# Reviewing an antibody Fv against ClpS

The starting design was an antibody Fv directed at ClpS, the ATP-dependent Clp protease adapter protein of Leptothrix cholodnii.

Starting design: VH: QVQLVQSGAEVKKPGASVKVSCKASGYTFLDGDIHWVRQAPGQGLEWMGRIQIKQGLIKYAPRLQDRVTMTRDTSTSTVYMELSSLRSEDTAVYYCARMRRRGGDYWGQGTTVTVSS VL: DVVMTQSPLSLPVTLGQPASISCKSSQSFLELLLLAALNWFQQRPGQSPRRLIYEASKRDSGVPDRFSGSGSGTDFTLKISRVEAEDVGVYYCMQGLSDVPTFGQGTRLEIK

Target: MSDQKPNTPNVPAPPDDGQGAVIAEKQLQRVEPPRVYQVVMLNDDFTPMEFVVMVLQQFFRHDLEAATQIMLKIHHEGRAVCGVYTQDVAATKVEMVQAAARRAGHPLQCTMEVA

Modelled complex:
């Protein structure tokens, strides 16, 4: 990632080889902080609280006390953040949780959003 | 204004089946889970199972799982509980209930099922 | 299954006097979640059950303030500060923590 100060816009000359577009592509990109995503678990009254704690421990690596507090937050507030990850890791966590819930017959929902 | 109205009393012979209905009104049916709880004469409450209406997910009490079937009909806002291979110890009042972890509960009036020879 | 054990099973009380009902859970861990999932029900003679208390200590809507719940660990208590004639009935605790909710055996409250 090379750097450019803000400008309107900072387009360097395109590359020399066949080509033209390479410098323009660099100038069209804005430098932003890497995006992280939070994985959010949603409350429902069907999924057992014990199952949610197990998921928080196994897929999000929380210890028992932390998983319990997150479960209580889900219960009282309707949702809670389970962890913060890069986009690919967050998507994998969501998929794993939802697959485990469906195999166990639970409607537990998990989603991801920009943190 | 939430109401759960159950079907009427039933008298059955051992080995038969019974199907009890529970019609819900006064709330968004898809958002409510329904539990079934029974009570034998002079005895305590026994949880039989629950059905999540939106997706049709069901959990049965392990003691009853091979004889009980729960279904729902979203077009009539009605839940059904069917108990097969009836025995005299199945004589009870059968309740449907909307039990939420928070925000109150609502119970049907109960359906008396008598199993006798 | 999680066993919920109530005591006493029969509770005669003089009108206007306090009453106390105990409920003990066989669940020995996840006690903070048990607290969040502990309910008390009242069943008056000839009527359907009615929830009085959820989350061990919170009264449901319309429940008189003479009813209170408390608990910690595996031990929970329902108290009636001054028993009234309308309080006659059977009281049940219930745990909603596990996949299979379970009720206590019931405590029959009668006026003496």
């Amino acid at each position: 990632m090379s750097d450019q100060k803000p400008n309107t816009p900072n387009v360097p000359a395109p590359p020399d080889d066949g080509q033209g577009a390479v410098i323009a592509e660099k100038q069209l990109q804005r430098v932003e902080p890497p995006r992280v995503y939070q994985v959010v678990m949603l409350n429902d009254d069907f999924t057992p609280m014990e199952f949610v704690v197990m998921v928080l421990q196994q897929f999000f690596r929380h210890d028992l006390e932390a998983a319990t507090q997150i479960m209580l937050k889900i219960h009282h507030e309707g949702r809670a953040v389970c962890g913060v990850y890069t986009q690919d890791v967050a998507a994998t966590k969501v998929e794993m949780v939802q697959a485990a819930a469906r195999r166990a017959g639970h409607p537990l929902q998990c989603t991801m959003e920009v943190a | 204004q939430v109401q759960l109205v159950q079907s009427g009393a039933e008298v059955k012979k051992p080995g038969a089946s019974v199907k009890v209905s529970c019609k819900a009104s006064g709330y968004t049916f898809l958002d409510g889970d329904i539990h079934w709880v029974r009570q034998a004469p002079g005895q305590g409450l026994e949880w039989m199972g629950r059905i999540q209406i939106k997706q049709g997910l069901i959990k049965y009490a392990p003691r009853l799982q091979d004889r009980v079937t729960m279904t729902r009909d979203t077009s009539t806002s009605t839940v059904y509980m069917e108990l097969s291979s009836l025995r005299s110890e199945d004589t009870a009042v059968y309740y449907c209930a909307r039990m939420r972890r928070r925000g109150g509960d609502y119970w049907g009036q109960g359906t008396t099922v008598t199993v006798s020879s | 299954d999680v066993v919920m054990t109530q005591s006493p099973l029969s509770l005669p009380v003089t009108l206007g006097q306090p009453a106390s009902i105990s409920c003990k859970s066989s669940q020995s861990f996840l006690e903070l979640l048990l607290l969040a999932a502990l309910n008390w029900f009242q069943q008056r003679p000839g009527q359907s059950p009615r929830r009085l208390i959820y989350e061990a200590s919170k009264r449901d809507s319309g429940v008189p303030d003479r009813f209170s719940g408390s608990g910690s660990g595996t031990d929970f208590t329902l108290k009636i500060s001054r028993v009234e004639a309308e309080d006659v009935g059977v009281y049940y605790c219930m745990q909603g923590l596990s996949d299979v909710p379970t009720f206590g055996q019931g405590t029959r409250l009668e006026i003496k």

HC and LC mark heavy- and light-chain residues, numbered sequentially along each chain. All structures were modelled, and every binding outcome was computed from them rather than measured.

The heavy chain sat on target loops: HC R50, Q52 and L57 surrounded target F46, while HC R101 hydrogen-bonded to the backbone of target D44 and T47. The light chain covered helices, with LC L33 against target M49, T68, M71 and L72, and LC L97 against target M49 and E50.

## 1. HC I51V and LC E55Q

This mutant was predicted to diminish binding sharply. LC E55 had hydrogen-bonded to target H75 and H76, whereas glutamine only grazed H75. HC V51 had no stable contact, and HC R50 and Q52 lost target F46. The histidines may prefer a carboxylate partner, although neither swap was tested alone.

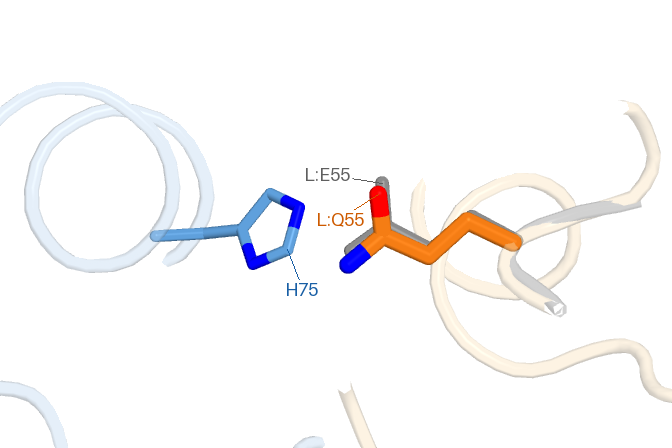
LC E55Q near target H75, with the old binder overlaid on the new pose, the old side chain gray, the new one orange and the target blue. Dashes in these pictures mark polar contacts in a single prediction; the text counts only contacts that most of the models share.

## 2. HC R101G and LC D99R

Predicted binding fell steeply. Glycine removed the side chain that had bonded to the target backbone, and arginine reversed a charge beside target P48. The complex could not be modelled reliably, so the new contacts were unknown.

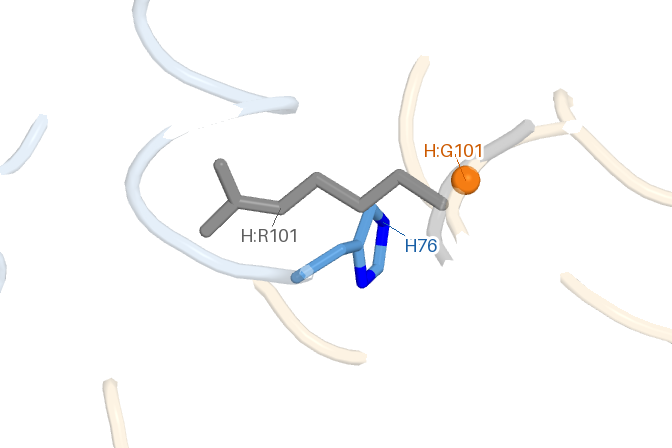
HC R101G near target H76, with the old binder overlaid on the new pose.

## 3. LC A36L and LC L97F

Together, these swaps greatly diminished predicted binding. Locally they added contact: LC L36 pressed against target M49, L72 and H75, which alanine had only brushed, and LC F97 gained a backbone hydrogen bond with target E50. However, HC R50 and Q52 lost target F46, suggesting that the added bulk shifted the heavy chain.

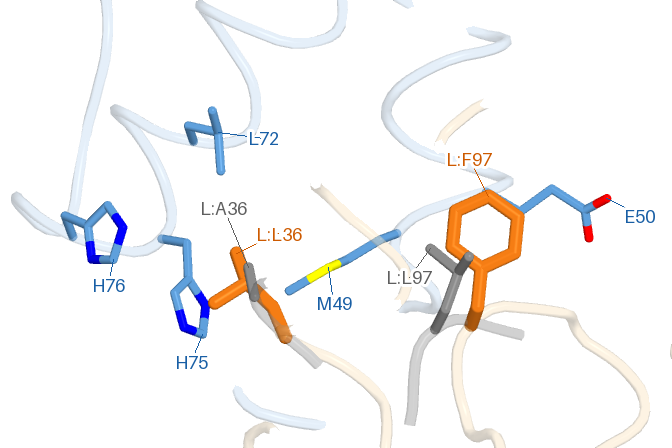
LC L97F and A36L beside target M49, E50, L72, H75 and H76.

## 4. HC D33I and HC I51L

Predicted binding was essentially unchanged, and the starting design remained the incumbent. HC I33 lay more fully against target D45 and F46 than aspartate had, while HC position 51 stayed marginal. Contacts lost elsewhere with target P107 and E50 may have offset the gain.

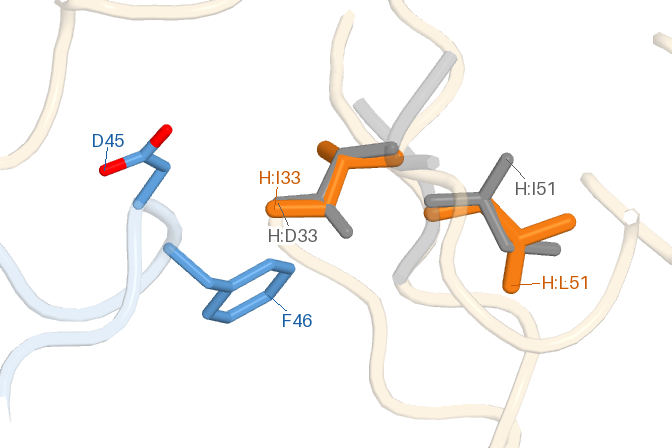
HC D33I and I51L beside target D45 and F46.

## 5. HC D33K and HC K59Y

This pair was predicted to diminish binding severely. Both original residues had only skimmed target F46, and the mutant had no reliable pose, so contacts could not explain the loss.

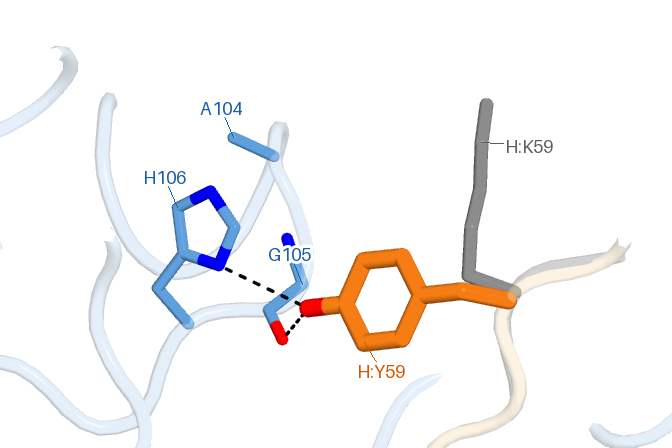
HC K59Y near target A104, G105 and H106, with the old binder overlaid on the new pose.

## 6. HC Q52V and LC L97F

A slight predicted boost made this mutant the incumbent. HC V52 kept glutamine's contacts with target F46 and P107, plausibly suiting those nonpolar rings better. LC F97 formed backbone hydrogen bonds with target M49 and E50, where leucine had simply packed. HC R50 gained bonds to target G105 and H106, though it and HC L57 stopped packing against F46.

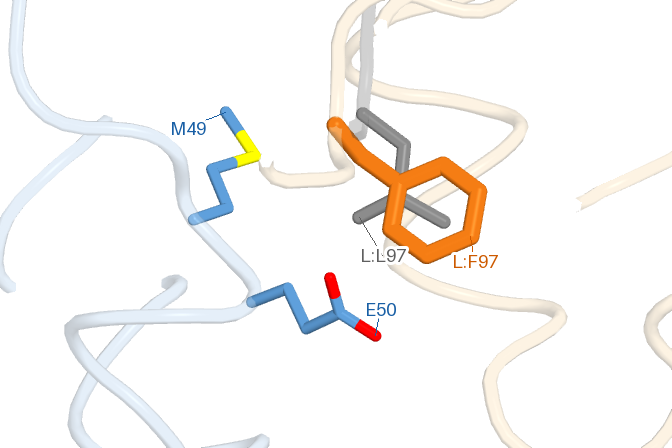
LC L97F beside target M49 and E50.

## 7. HC I58L and LC A37I

These swaps were predicted to diminish binding. Both positions made only glancing contact before and after, near target G105 and M49 respectively. The cost may have been indirect, since LC L33 lost target M49 and L72, and LC L32 lost target T68.

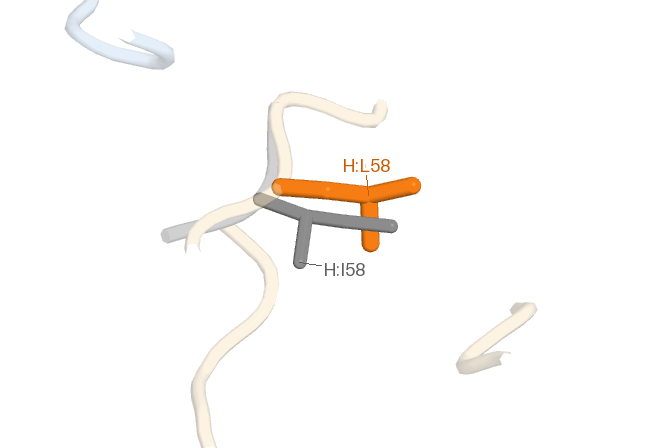
HC I58L, with no target residue close enough to draw.

## 8. HC Q55E and LC A36L

This mutant was predicted to boost binding and became the incumbent. HC E55 settled against target P107, which glutamine had hardly reached, and LC L36 added target H75 to alanine's contact with M49. The two light-chain swaps of mutant 3 were now together again, so their effect apparently depended on the accompanying heavy-chain residues.

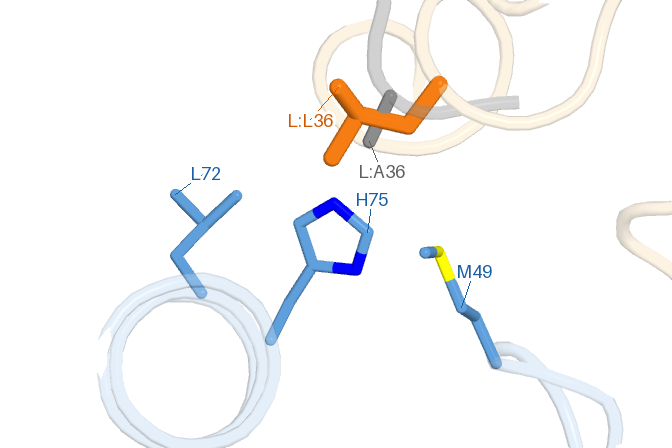
LC A36L beside target M49, L72 and H75.

## 9. HC R101K and LC V100P

Predicted binding held level, and the incumbent stayed. Lysine kept arginine's bonds to the backbone of target D44 and T47 but not D45, suggesting that either positively charged donor could serve. LC position 100 made no lasting contact either way. Elsewhere, HC E55 gained a salt bridge with target R102, while HC R50 lost its bond to target G105.

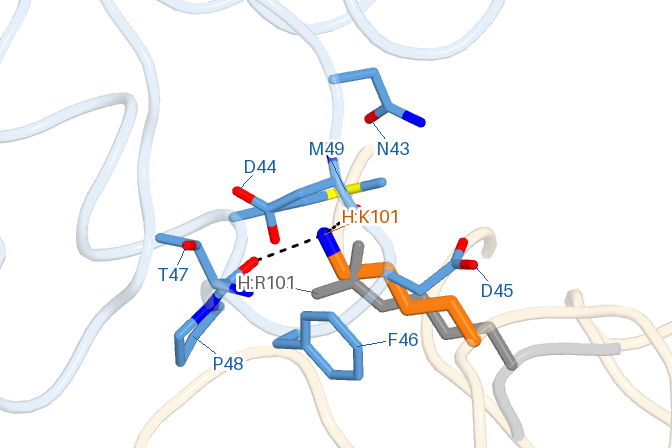
HC R101K beside target residues N43 through M49.

## 10. LC L32E and LC G96T

The pair boosted predicted binding, and both swaps were carried forward. LC L32 had only grazed target Q69, whereas glutamate rested against target L72, presumably through its methylene groups. LC T96 lightly touched target P48, where glycine had no stable contact. These modest changes did not reveal which swap mattered.

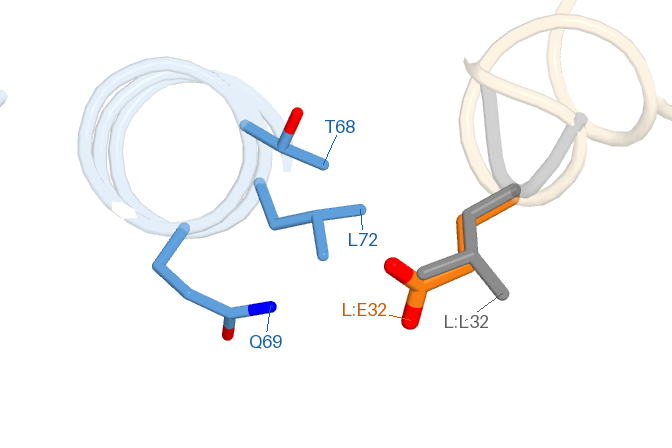
LC L32E beside target T68, Q69 and L72.

## 11. HC E55Q and LC P101Y

Modelled binding scarcely moved, so neither swap was kept. HC position 55 just brushed target P107 with either side chain, suggesting that its charge was dispensable. Tyrosine at LC 101 came within faint reach of target F46 and P48, unlike proline, without evident benefit.

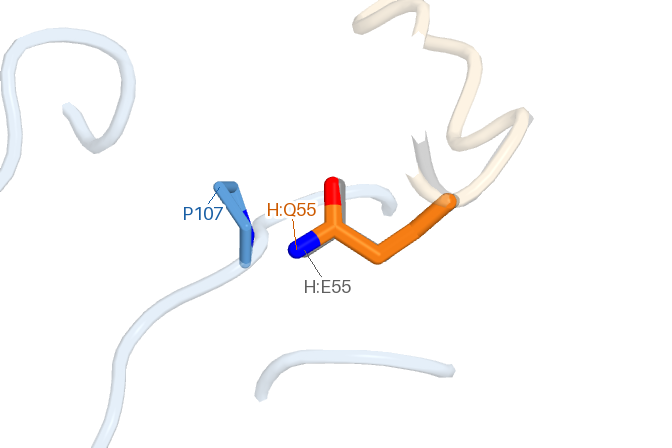
HC E55Q beside target P107.

## 12. LC L36F and LC F97M

This mutant roughly matched the incumbent in predicted binding and did not replace it. LC F36 added target L72 and H76 to leucine's contacts. LC M97 lost phenylalanine's packing but made backbone bonds with target M49 and E50. The changes may have cancelled, or both positions may tolerate various large nonpolar residues.

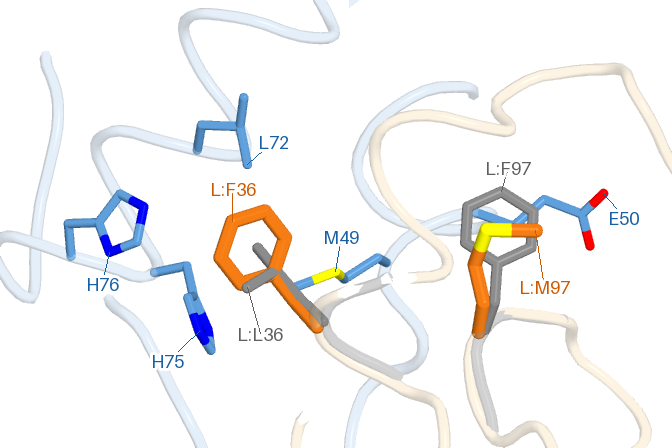
LC L36F and F97M beside target M49, E50, L72, H75 and H76.

## 13. HC L30T and LC E31P

No appreciable change in binding was predicted, and the incumbent stood. Neither position engaged the target consistently before or after, which probably explains the tolerance despite some rearranged contacts elsewhere.

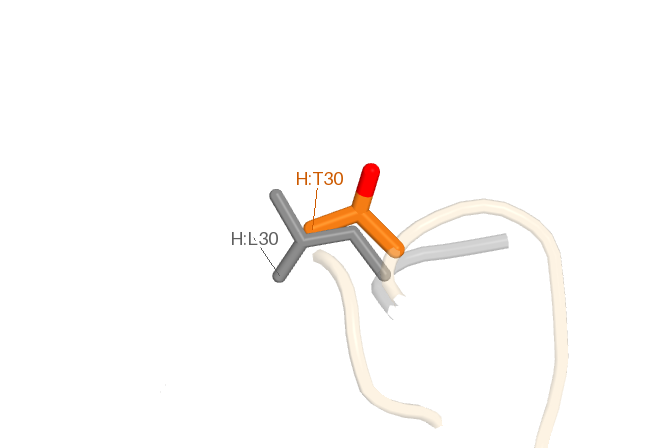
HC L30T, with no target residue near enough to show.

## 14. HC E55V and LC E32Y

Predicted binding diminished with this pair. HC V55 remained at the fringe of target P107. LC Y32 kept target L72 and added contact with T68 and a hydrogen bond to Q69, but LC L33 lost target M49, M71 and L72. The ring may have displaced a more valuable neighbour.

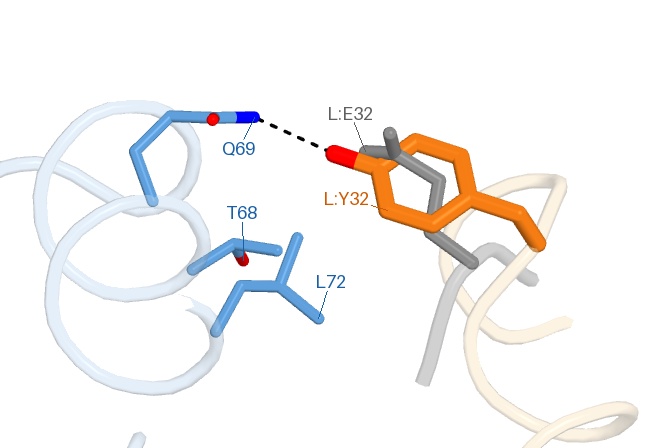
LC E32Y beside target T68, Q69 and L72.

## The best design and what ClpS favors

Mutant 10 was the best overall, with a confidently modelled interface and far better predicted binding than the start. It carried HC Q52V and Q55E, plus LC L32E, A36L, G96T and L97F.

Final design: VH: QVQLVQSGAEVKKPGASVKVSCKASGYTFLDGDIHWVRQAPGQGLEWMGRIVIKEGLIKYAPRLQDRVTMTRDTSTSTVYMELSSLRSEDTAVYYCARMRRRGGDYWGQGTTVTVSS VL: DVVMTQSPLSLPVTLGQPASISCKSSQSFLEELLLLALNWFQQRPGQSPRRLIYEASKRDSGVPDRFSGSGSGTDFTLKISRVEAEDVGVYYCMQTFSDVPTFGQGTRLEIK

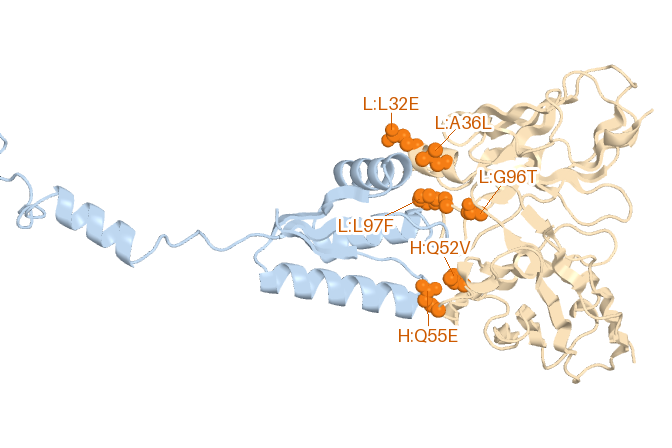
The final complex, with the target pale blue, the binder pale orange and side chains that differ from the start as orange spheres.

On the target's loops, the predictions favored hydrogen-bond donors: arginine or lysine at HC 101 for the backbone of target D44 and T47, and HC R50 for target F46, G105 and H106. Beside them, nonpolar HC V52 covered target F46 and P107, with HC L57 also against P107.

On the helices, they favored LC L33 in the patch formed by target M49, T68, M71 and L72, and acidic LC E55 facing target H75. Large nonpolar residues suited LC 36 and 97 in the final heavy-chain context, and glutamate fitted at LC 32.

Because swaps came in pairs, the cautions are tentative. The predictions argued against glycine at HC 101, glutamine at LC 55, and HC D33K with K59Y. They also disfavored added bulk that pulled HC R50 and position 52 off target F46, or LC L33 off target L72, even when the new side chain gained contacts of its own.